# Shaping a minibinder against a bacterial DUF4303 protein

The target is a bacterial DUF4303 domain-containing protein, or possibly one domain of it: MMFDVEKLTDFAEAEIQRFATTHQDETFYAFCIDAQLLCLNSEEQLEKTLASHQHSPANGRNGEQAQDWRDNPARWAYQGFATFDQDNGFDDELYDDHLDMDEDQRKTSEYARAMDRVLELLAEREAFRFLKTSDDFRAIRVEHDY

The starting design is a minibinder of 68 residues: MDQEAALKAAGLKVAPQHPPRVKLEFKHLKRRAEREIERRKEAGEEVDEEEVFREYEEKFVEYVRKLQ

Predicted structure:
């Protein structure tokens, strides 16, 4: 069992390019791989999200720091704009193995290494070139606290 | 383990379309529970499966509560 890094990268690059064609007037500050989700967020959508939740007792501008929302893909407008699956090289069993590992083991799991390699290849291919990006734009893999 | 039932029992919103990350979180927590039950059975343990599912269900509910 292995992740097909080349297929995953091909799929991600194609989906990022397709996404860019309909989002040319937003400035993106982050891309992430979150489990099998491909996620993006823009400065414009972050502002929208923060403004729309200002009255939440747990999650308003006054109840939680905006930096936490900036860095949490579960809050992003474009979480899961594309999704890895078996057809594009994602291995559900290896991801389940990753989830069963402890925090230190997860840093070097088959999943972590494969996704980090996908991110390296996306950077080498300049996969984000058709997006308008901020100076501090990041493409990262995220882990959830289980 | 049932996503809508768990949310309703906790007094949380049940939507026709939950965000992708919420759906994925439920799928993964359910699979983790199933794998934990299997591991304990393979180790010769008697397993209260309902209790294991309840523990992971609580993790899911807490995750959603932080988002709502």
């Amino acid at each position: 069992m292995m992740f097909d890094v080349e297929k995953l990268t091909d799929f991600a690059e194609a989906e990022i390019q397709r996404f860019a064609t309909t989002h040319q007037d937003e400035t993106f500050y982050a891309f992430c791989i979150d489990a099998q989700l491909l996620c993006l967020n823009s400065e414009e959508q972050l502002e929208k999200t923060l403004a729309s939740h200002q009255h939440s007792p747990a999650n308003g501008r006054n109840g939680e720091q905006a930096q936490d929302w900036r860095d949490n893909p579960a809050r992003w407008a474009y979480q899961g704009f594309a999704t890895f699956d078996q057809d594009n090289g994602f291995d559900d069993e290896l991801y389940d193995d990753h989830l069963d590992m402890d925090e230190d083991q997860r840093k070097t799991s088959e999943y972590a290494r494969a996704m980090d390699r996908v991110l390296e290849l996306l950077a080498e291919r300049e996969a984000f070139r058709f997006l308008k990006t901020s100076d501090d734009f990041r493409a990262i893999r995220v882990e959830h606290d289980y | 383990m049932d996503q809508e039932a768990a949310l309703k029992a906790a007094g949380l919103k049940v939507a026709p379309q939950h965000p992708p990350r919420v759906k994925l979180e439920f799928k993964h927590l359910k699979r983790r529970a199933e794998r934990e039950i299997e591991r304990r059975k393979e180790a010769g343990e008697e397993v209260d499966e309902e209790e294991v599912f309840r523990e992971y269900e609580e993790k899911f509910v807490e995750y959603v509560r932080k988002l709502q």

The site has three parts. An acidic helix of the target carries Asp92, Glu93, Asp96, Asp97 and Asp100, alongside Tyr95 and Leu99. A mixed patch brings Asp34, Gln36 and Leu37 together with the stretch from Pro73 to Gly80. The target's chain ends in a tail of His144, Asp145 and Tyr146.

The binder lays its second helix across this site, with Pro20, Arg21 and Leu24 on the mixed patch and His28, Arg31, Arg32, Arg35 and Arg39 along the acidic helix. Its third helix reaches the target's Arg75 through Lys66 and Leu67.

Every structure and outcome here comes from computational prediction, and none from a laboratory measurement. Each candidate is made from and compared with the reference, the best design up to that point.

## The middle of the binder's second helix

The first candidate swaps leucine 24 to valine, and predicted binding is stronger. Both side chains rest against the target's Gln36 and Leu37, so the difference shows up nearby. The binder's Lys27 gains a hydrogen bond to Gln36 and a salt bridge with Asp92, and its His28 settles against Asp92, although Lys66 loses its backbone bond to Arg75. The shorter side chain may let the helix sit closer. Val24 enters the reference.

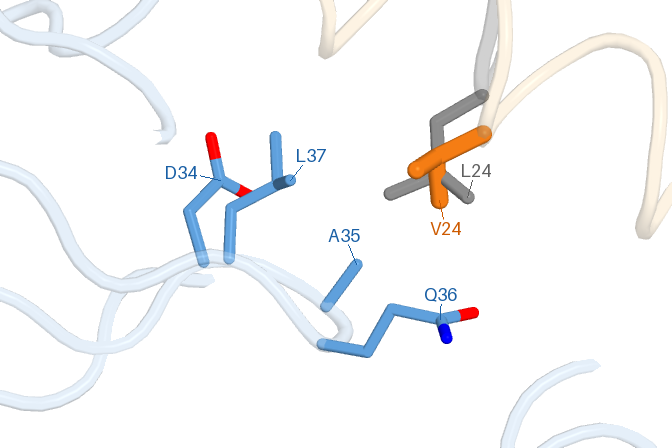
Leucine 24 to valine beside the target's Gln36 and Leu37, with the old side chain gray, the new one orange and target residues blue. Here and below, any dashes link polar atoms that lie close in one sampled model; the description keeps to bonds found in a majority of the models.

Changing lysine 27 to arginine together with arginine 35 to tryptophan makes predicted binding far weaker. The binder can no longer be placed reliably. In the reference, Lys27 holds Gln36 and Asp92, while Arg35 forms salt bridges with the target's Glu93, Asp96, Asp97 and Asp100. A bulky, neutral ring seems ill suited to that acidic cluster, but the two swaps cannot be judged separately.

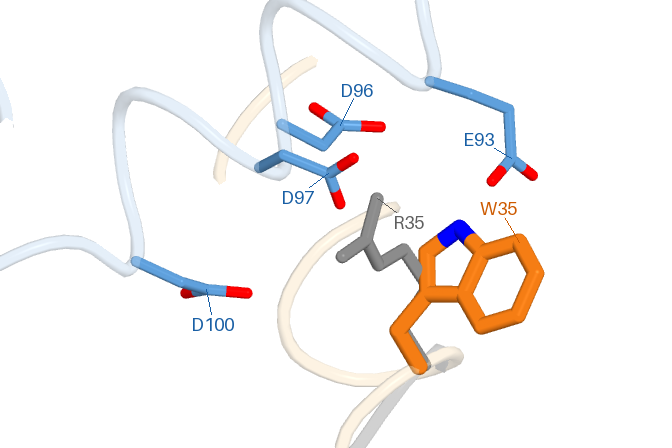
Arginine 35 to tryptophan, laid onto the reference pose near the target's Glu93, Asp96, Asp97 and Asp100.

With proline 19 to alanine and arginine 35 to proline, predicted binding is much weaker. Pro19 only grazes the target's Gln79, and Ala19 keeps no lasting contact. The binder adopts a different pose, with Pro35 against Tyr146 and the salt bridges of position 35 gone. Proline has no charge and disrupts the middle of a helix, making it the likelier cause.

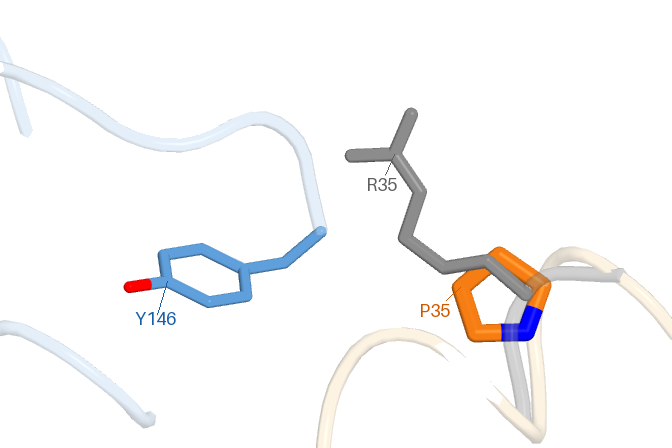
Arginine 35 to proline near the target's Tyr146, with the old binder laid onto the new pose.

Histidine 28 to valine, on its own, weakens predicted binding sharply. His28 hydrogen bonds to the target's Gln36 and Asp96 while lying against Asp92, Tyr95 and Leu99. Valine cannot make those bonds, and the binder slides until Val28 meets Leu99, His144 and Tyr146. The binder's Val24 and Lys27 both lose Gln36. The histidine's combination of a flat ring and polar nitrogens appears to keep the helix in register.

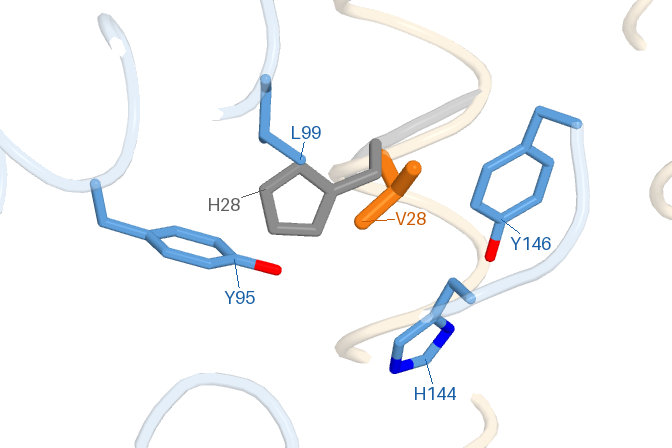
Histidine 28 to valine among the target's Tyr95, Leu99, His144 and Tyr146, with the old binder laid onto the new pose.

The next candidate pairs histidine 28 to glutamate with tyrosine 63 to isoleucine, and its predicted binding is far weaker. No dependable pose emerges. Glutamate would bring negative charge close to the target's Asp92 and Asp96, where repulsion is plausible. Tyr63, on the binder's third helix, only brushes Ala74 in the reference, but its removal may contribute too.

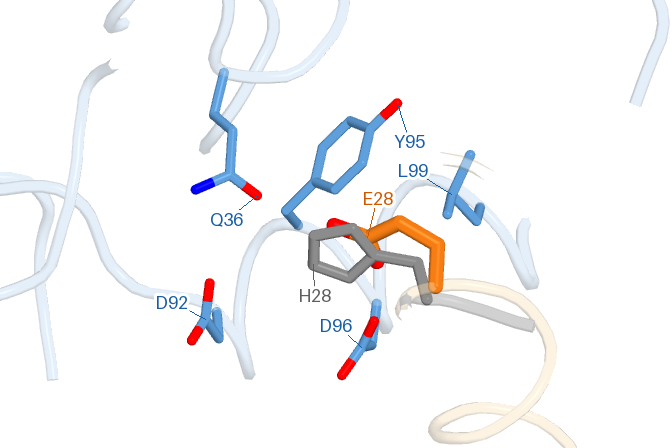
Histidine 28 to glutamate, laid onto the reference pose beside the target's Gln36, Asp92, Tyr95, Asp96 and Leu99.

## Around the target's Asp34 and Ala74

Arginine 21 to histidine leaves predicted binding about the same. Arg21 forms a salt bridge with the target's Asp34, lies against Leu37 and makes a backbone hydrogen bond to Gln79. His21 keeps the latter contacts, hydrogen bonds to Asp34 and Gln79, and fits its ring against Pro73 and Ala74. These additions may offset the lost salt bridge. The reference retains arginine.

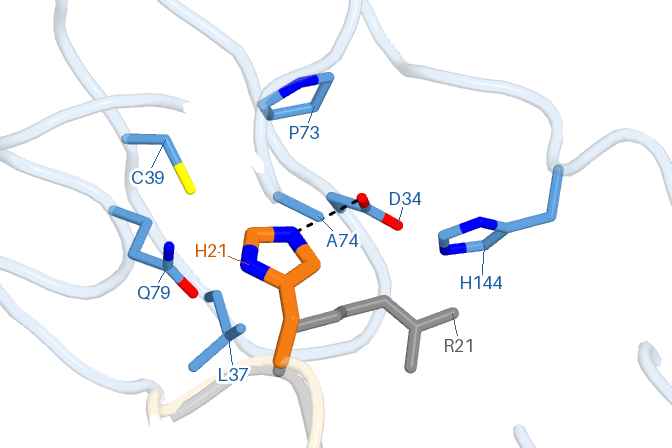
Arginine 21 to histidine among the target's Asp34, Leu37, Pro73, Ala74 and Gln79.

Predicted binding is weaker when tyrosine 63 to proline accompanies glutamine 68 to methionine. Position 63 trades its light touch on the target's Ala74 for contact with Tyr146, and Met68 just reaches Arg75, where glutamine had no stable partner. Farther away, the binder's Arg31 loses its salt bridge with Glu93, and Arg35 its bond to that residue's backbone. Proline may distort the third helix, though neither swap is tested alone.

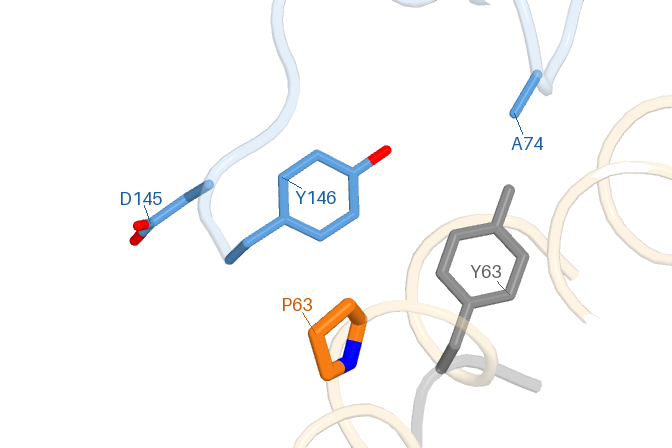
Tyrosine 63 to proline near the target's Ala74, Asp145 and Tyr146.

## The acidic helix and the edges of the site

Combining histidine 28 to valine with arginine 39 to lysine gives much weaker predicted binding. The binder again slides, taking Val28 to the target's Leu99, His144 and Tyr146 and giving up its hold on Gln36. Lys39 does not keep the salt bridge that Arg39 makes with Asp100. Because Val28 causes a large loss by itself, this says little about lysine at position 39.

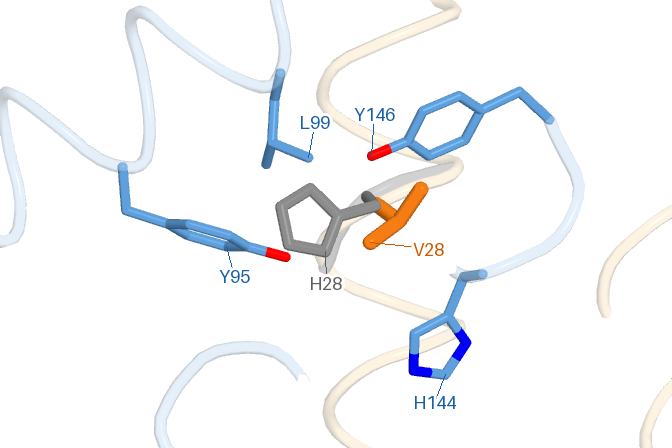
Histidine 28 to valine by the target's Tyr95, Leu99, His144 and Tyr146, with the old binder laid onto the new pose.

Leucine 67 to tyrosine makes no real difference to predicted binding. Leu67, near the binder's end, forms a backbone hydrogen bond to the target's Arg75, whereas Tyr67 only skims Asn72, Arg75 and His144. The larger ring apparently finds no pocket to fill at this edge, and leucine stays.

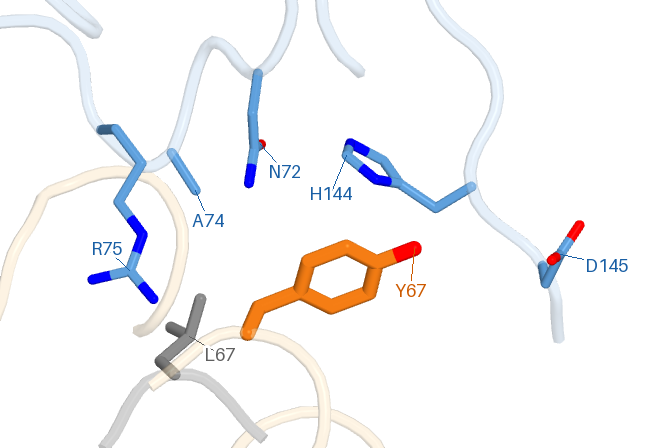
Leucine 67 to tyrosine near the target's Asn72, Arg75 and His144.

After arginine 32 to leucine, predicted binding is far weaker. In the reference, Arg32 lays its long side chain against the target's Asp96 and Leu99, bonds to the backbone of Leu99 and forms a salt bridge with Asp100. With leucine, no reliable pose is found. It could supply the nonpolar contact, so the missing charge and hydrogen bonding probably matter most.

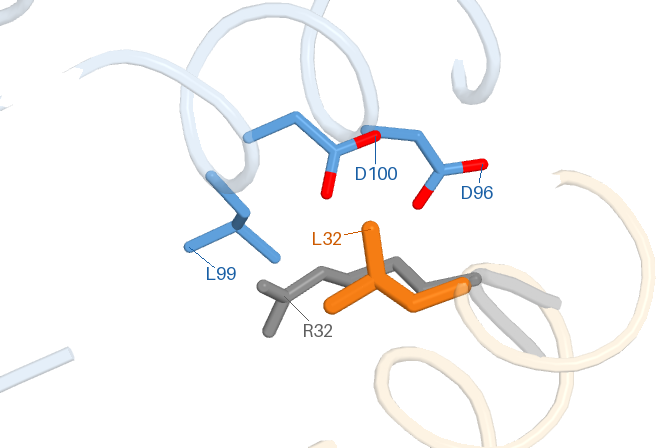
Arginine 32 to leucine, laid onto the reference pose beside the target's Asp96, Leu99 and Asp100.

Arginine 35 to lysine also produces much weaker predicted binding. Lysine preserves the salt bridges with the target's Glu93, Asp96 and Asp97, but loses Asp100 and the hydrogen bond to the backbone of Glu93. The binder's Arg32 also lifts off Asp96. Positive charge alone seems insufficient: arginine's broad guanidinium group can span partners that lysine's single amino group cannot.

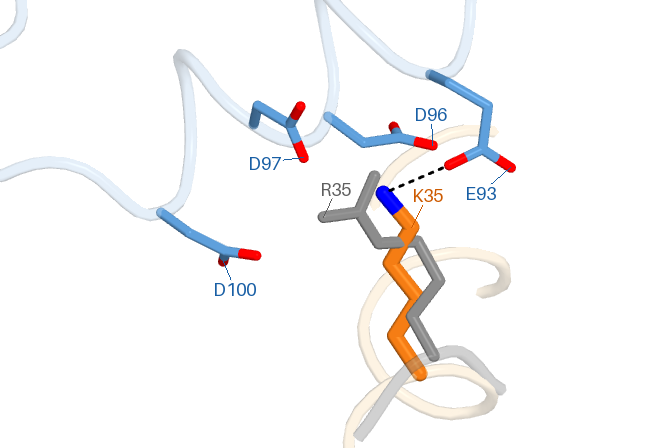
Arginine 35 to lysine facing the target's Glu93, Asp96, Asp97 and Asp100.

For glutamate 25 to serine with valine 61 to leucine, predicted binding is far weaker. Neither binder position has a persistent target contact in the reference, yet the candidate has no trustworthy pose. The contacts do not explain this; a disturbance within the binder's own fold is one possibility.

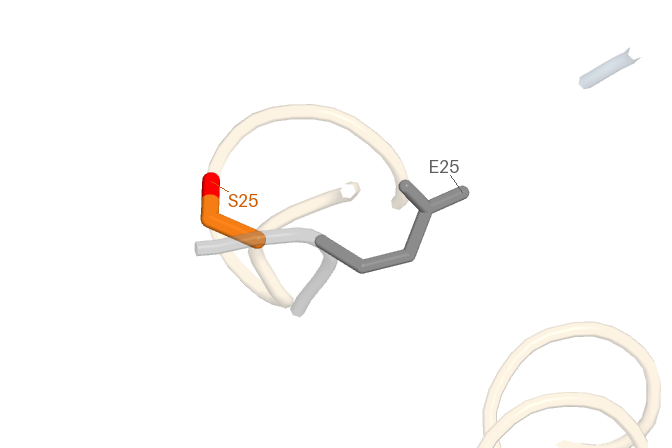
Glutamate 25 to serine, with no target residue close enough to be drawn.

## The mixed patch

Glutamine 17 to asparagine, joined by proline 19 to alanine, strengthens predicted binding. Gln17 has no steady partner, whereas Asn17 hydrogen bonds to the backbone of the target's Trp76 and touches Ala77. Ala19 gives up proline's slight contact with Gln79.

The start of the helix rearranges as well. The binder's His18 and Arg21 gain bonds to the backbones of Ala74 and Pro73, respectively, while its Pro20 leaves Leu37 and Gln79. A shorter amide and the removal of a rigid proline may together help this segment meet the target's backbone. The credit cannot be divided, and both swaps enter the reference.

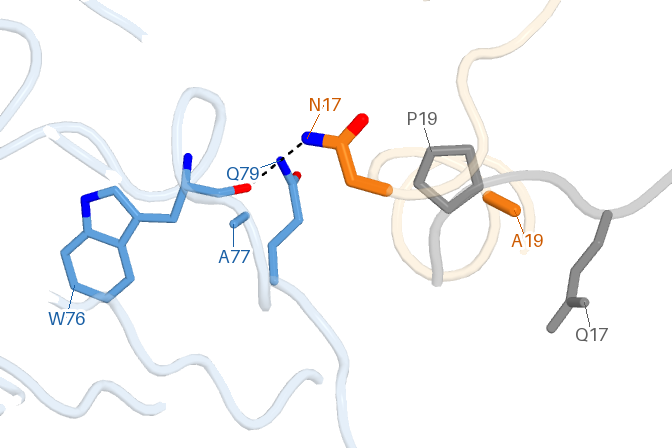
Glutamine 17 to asparagine and proline 19 to alanine near the target's Trp76, Ala77 and Gln79, with the old binder laid onto the new pose.

Arginine 21 to histidine plus valine 24 to alanine yields far weaker predicted binding. His21 replaces the salt bridge to the target's Asp34 with a hydrogen bond, and Ala24 reaches Leu37 but not Gln36. The binder's Lys27 also loses Gln36, and Asn17 moves from Trp76 and Ala77 to Gln79. Histidine was tolerated earlier, which suggests that alanine is too small, but the reference has since changed and His21 may share responsibility.

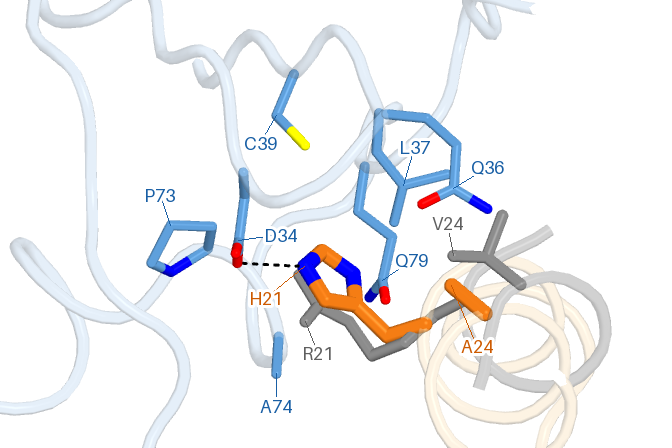
Arginine 21 to histidine and valine 24 to alanine beside the target's Asp34, Gln36, Leu37 and Gln79.

## The target's tail and its neighbors

Glutamate 25 to serine, now alone, makes predicted binding stronger. In the current reference, Glu25 hydrogen bonds to the target's His144 and lies against Tyr146. Serine keeps the bond, while the binder's His28 and Leu29 move onto Tyr146 and its Arg21 onto His144. A small, neutral side chain plausibly makes room for the tail and removes negative charge near Asp145. Ser25 joins the reference. This casts suspicion on Leu61 in the earlier pair, although that candidate had a different background.

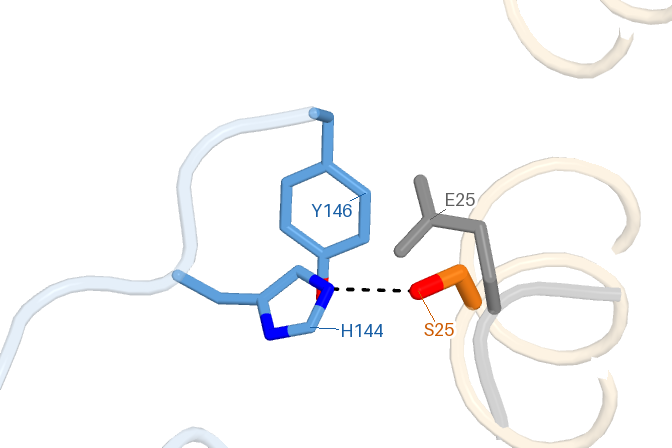
Glutamate 25 to serine next to the target's His144 and Tyr146.

Returning valine 24 to leucine weakens predicted binding. Leucine still meets the target's Gln36 and Leu37 and even extends to Thr83, but the binder's His28 no longer packs against Gln36. As in the first comparison, the extra bulk seems to cost a neighbor its fit, and valine remains.

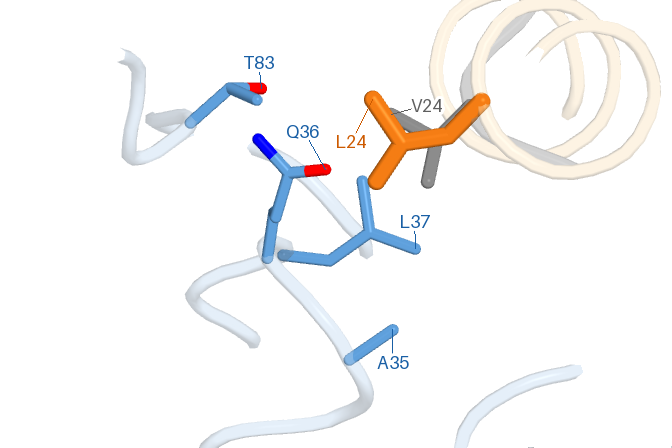
Valine 24 to leucine beside the target's Gln36, Leu37 and Thr83.

With tyrosine 63 to serine, predicted binding is far weaker. Tyr63 has a fuller role in this reference than in the earlier one, hydrogen bonding to the target's His144 and lying against Asp145 and Tyr146. The serine candidate cannot be placed with confidence. Its hydroxyl is probably too close to the backbone to substitute, and the ring may also support the binder's fold.

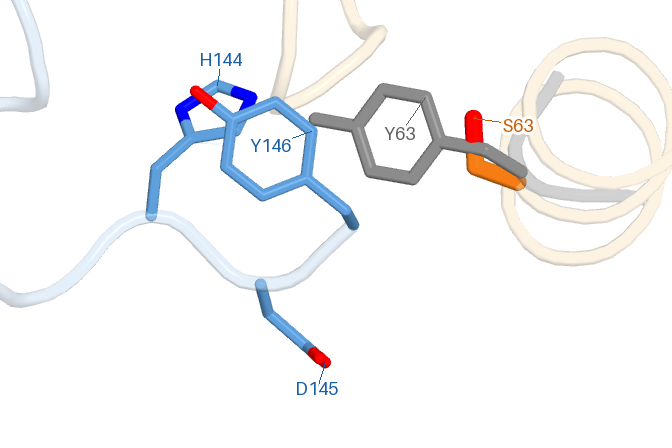
Tyrosine 63 to serine, laid onto the reference pose near the target's His144, Asp145 and Tyr146.

## What the target asks of a binder

The best design overall carries Asn17, Ala19, Val24 and Ser25. Its modelled interface is confident, and its predicted binding is far stronger than that of the starting design.

Its sequence is: MDQEAALKAAGLKVAPNHAPRVKVSFKHLKRRAEREIERRKEAGEEVDEEEVFREYEEKFVEYVRKLQ

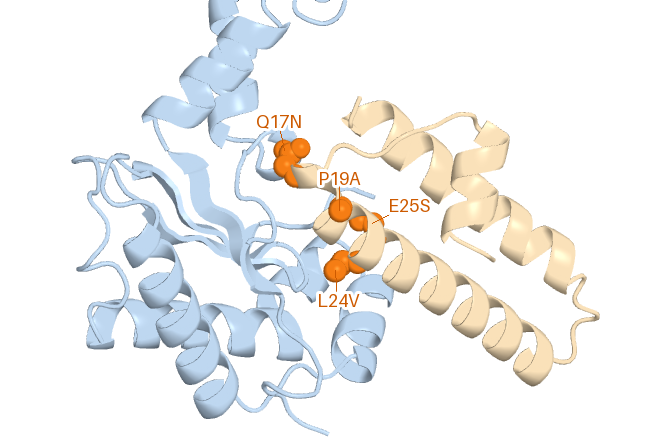
The whole final complex, with the target pale blue, the binder pale orange and the side chains that differ from the start as orange spheres.

Along the target's acidic helix, the predictions favor long, positively charged side chains. The clearest cases are the binder's Arg35, which even lysine does not replace, and Arg32, where leucine fares badly. Arg32 stays despite lying near the target's like-charged Arg106 in the final model. Lys27, Arg31 and Arg39 add salt bridges, though none is tested alone.

At the center, the predictions favor histidine at binder position 28, whose polar ring engages the target's Gln36, Tyr95 and Tyr146. Position 24 does best with valine, a compact nonpolar group against Gln36 and Leu37. Position 21 suits a side chain that can both pack and bond to Asp34, with arginine the better supported choice. Asn17 and Ala19 are favored as a pair. By the target's tail, the preferred arrangement is a small, polar Ser25 and an aromatic Tyr63.

The predictions argue against removing the central arginines, losing the ring at 28 or 63, or enlarging position 24. Prolines within the helices and acid facing the acidic cluster also look unfavorable, though that evidence comes only from paired swaps.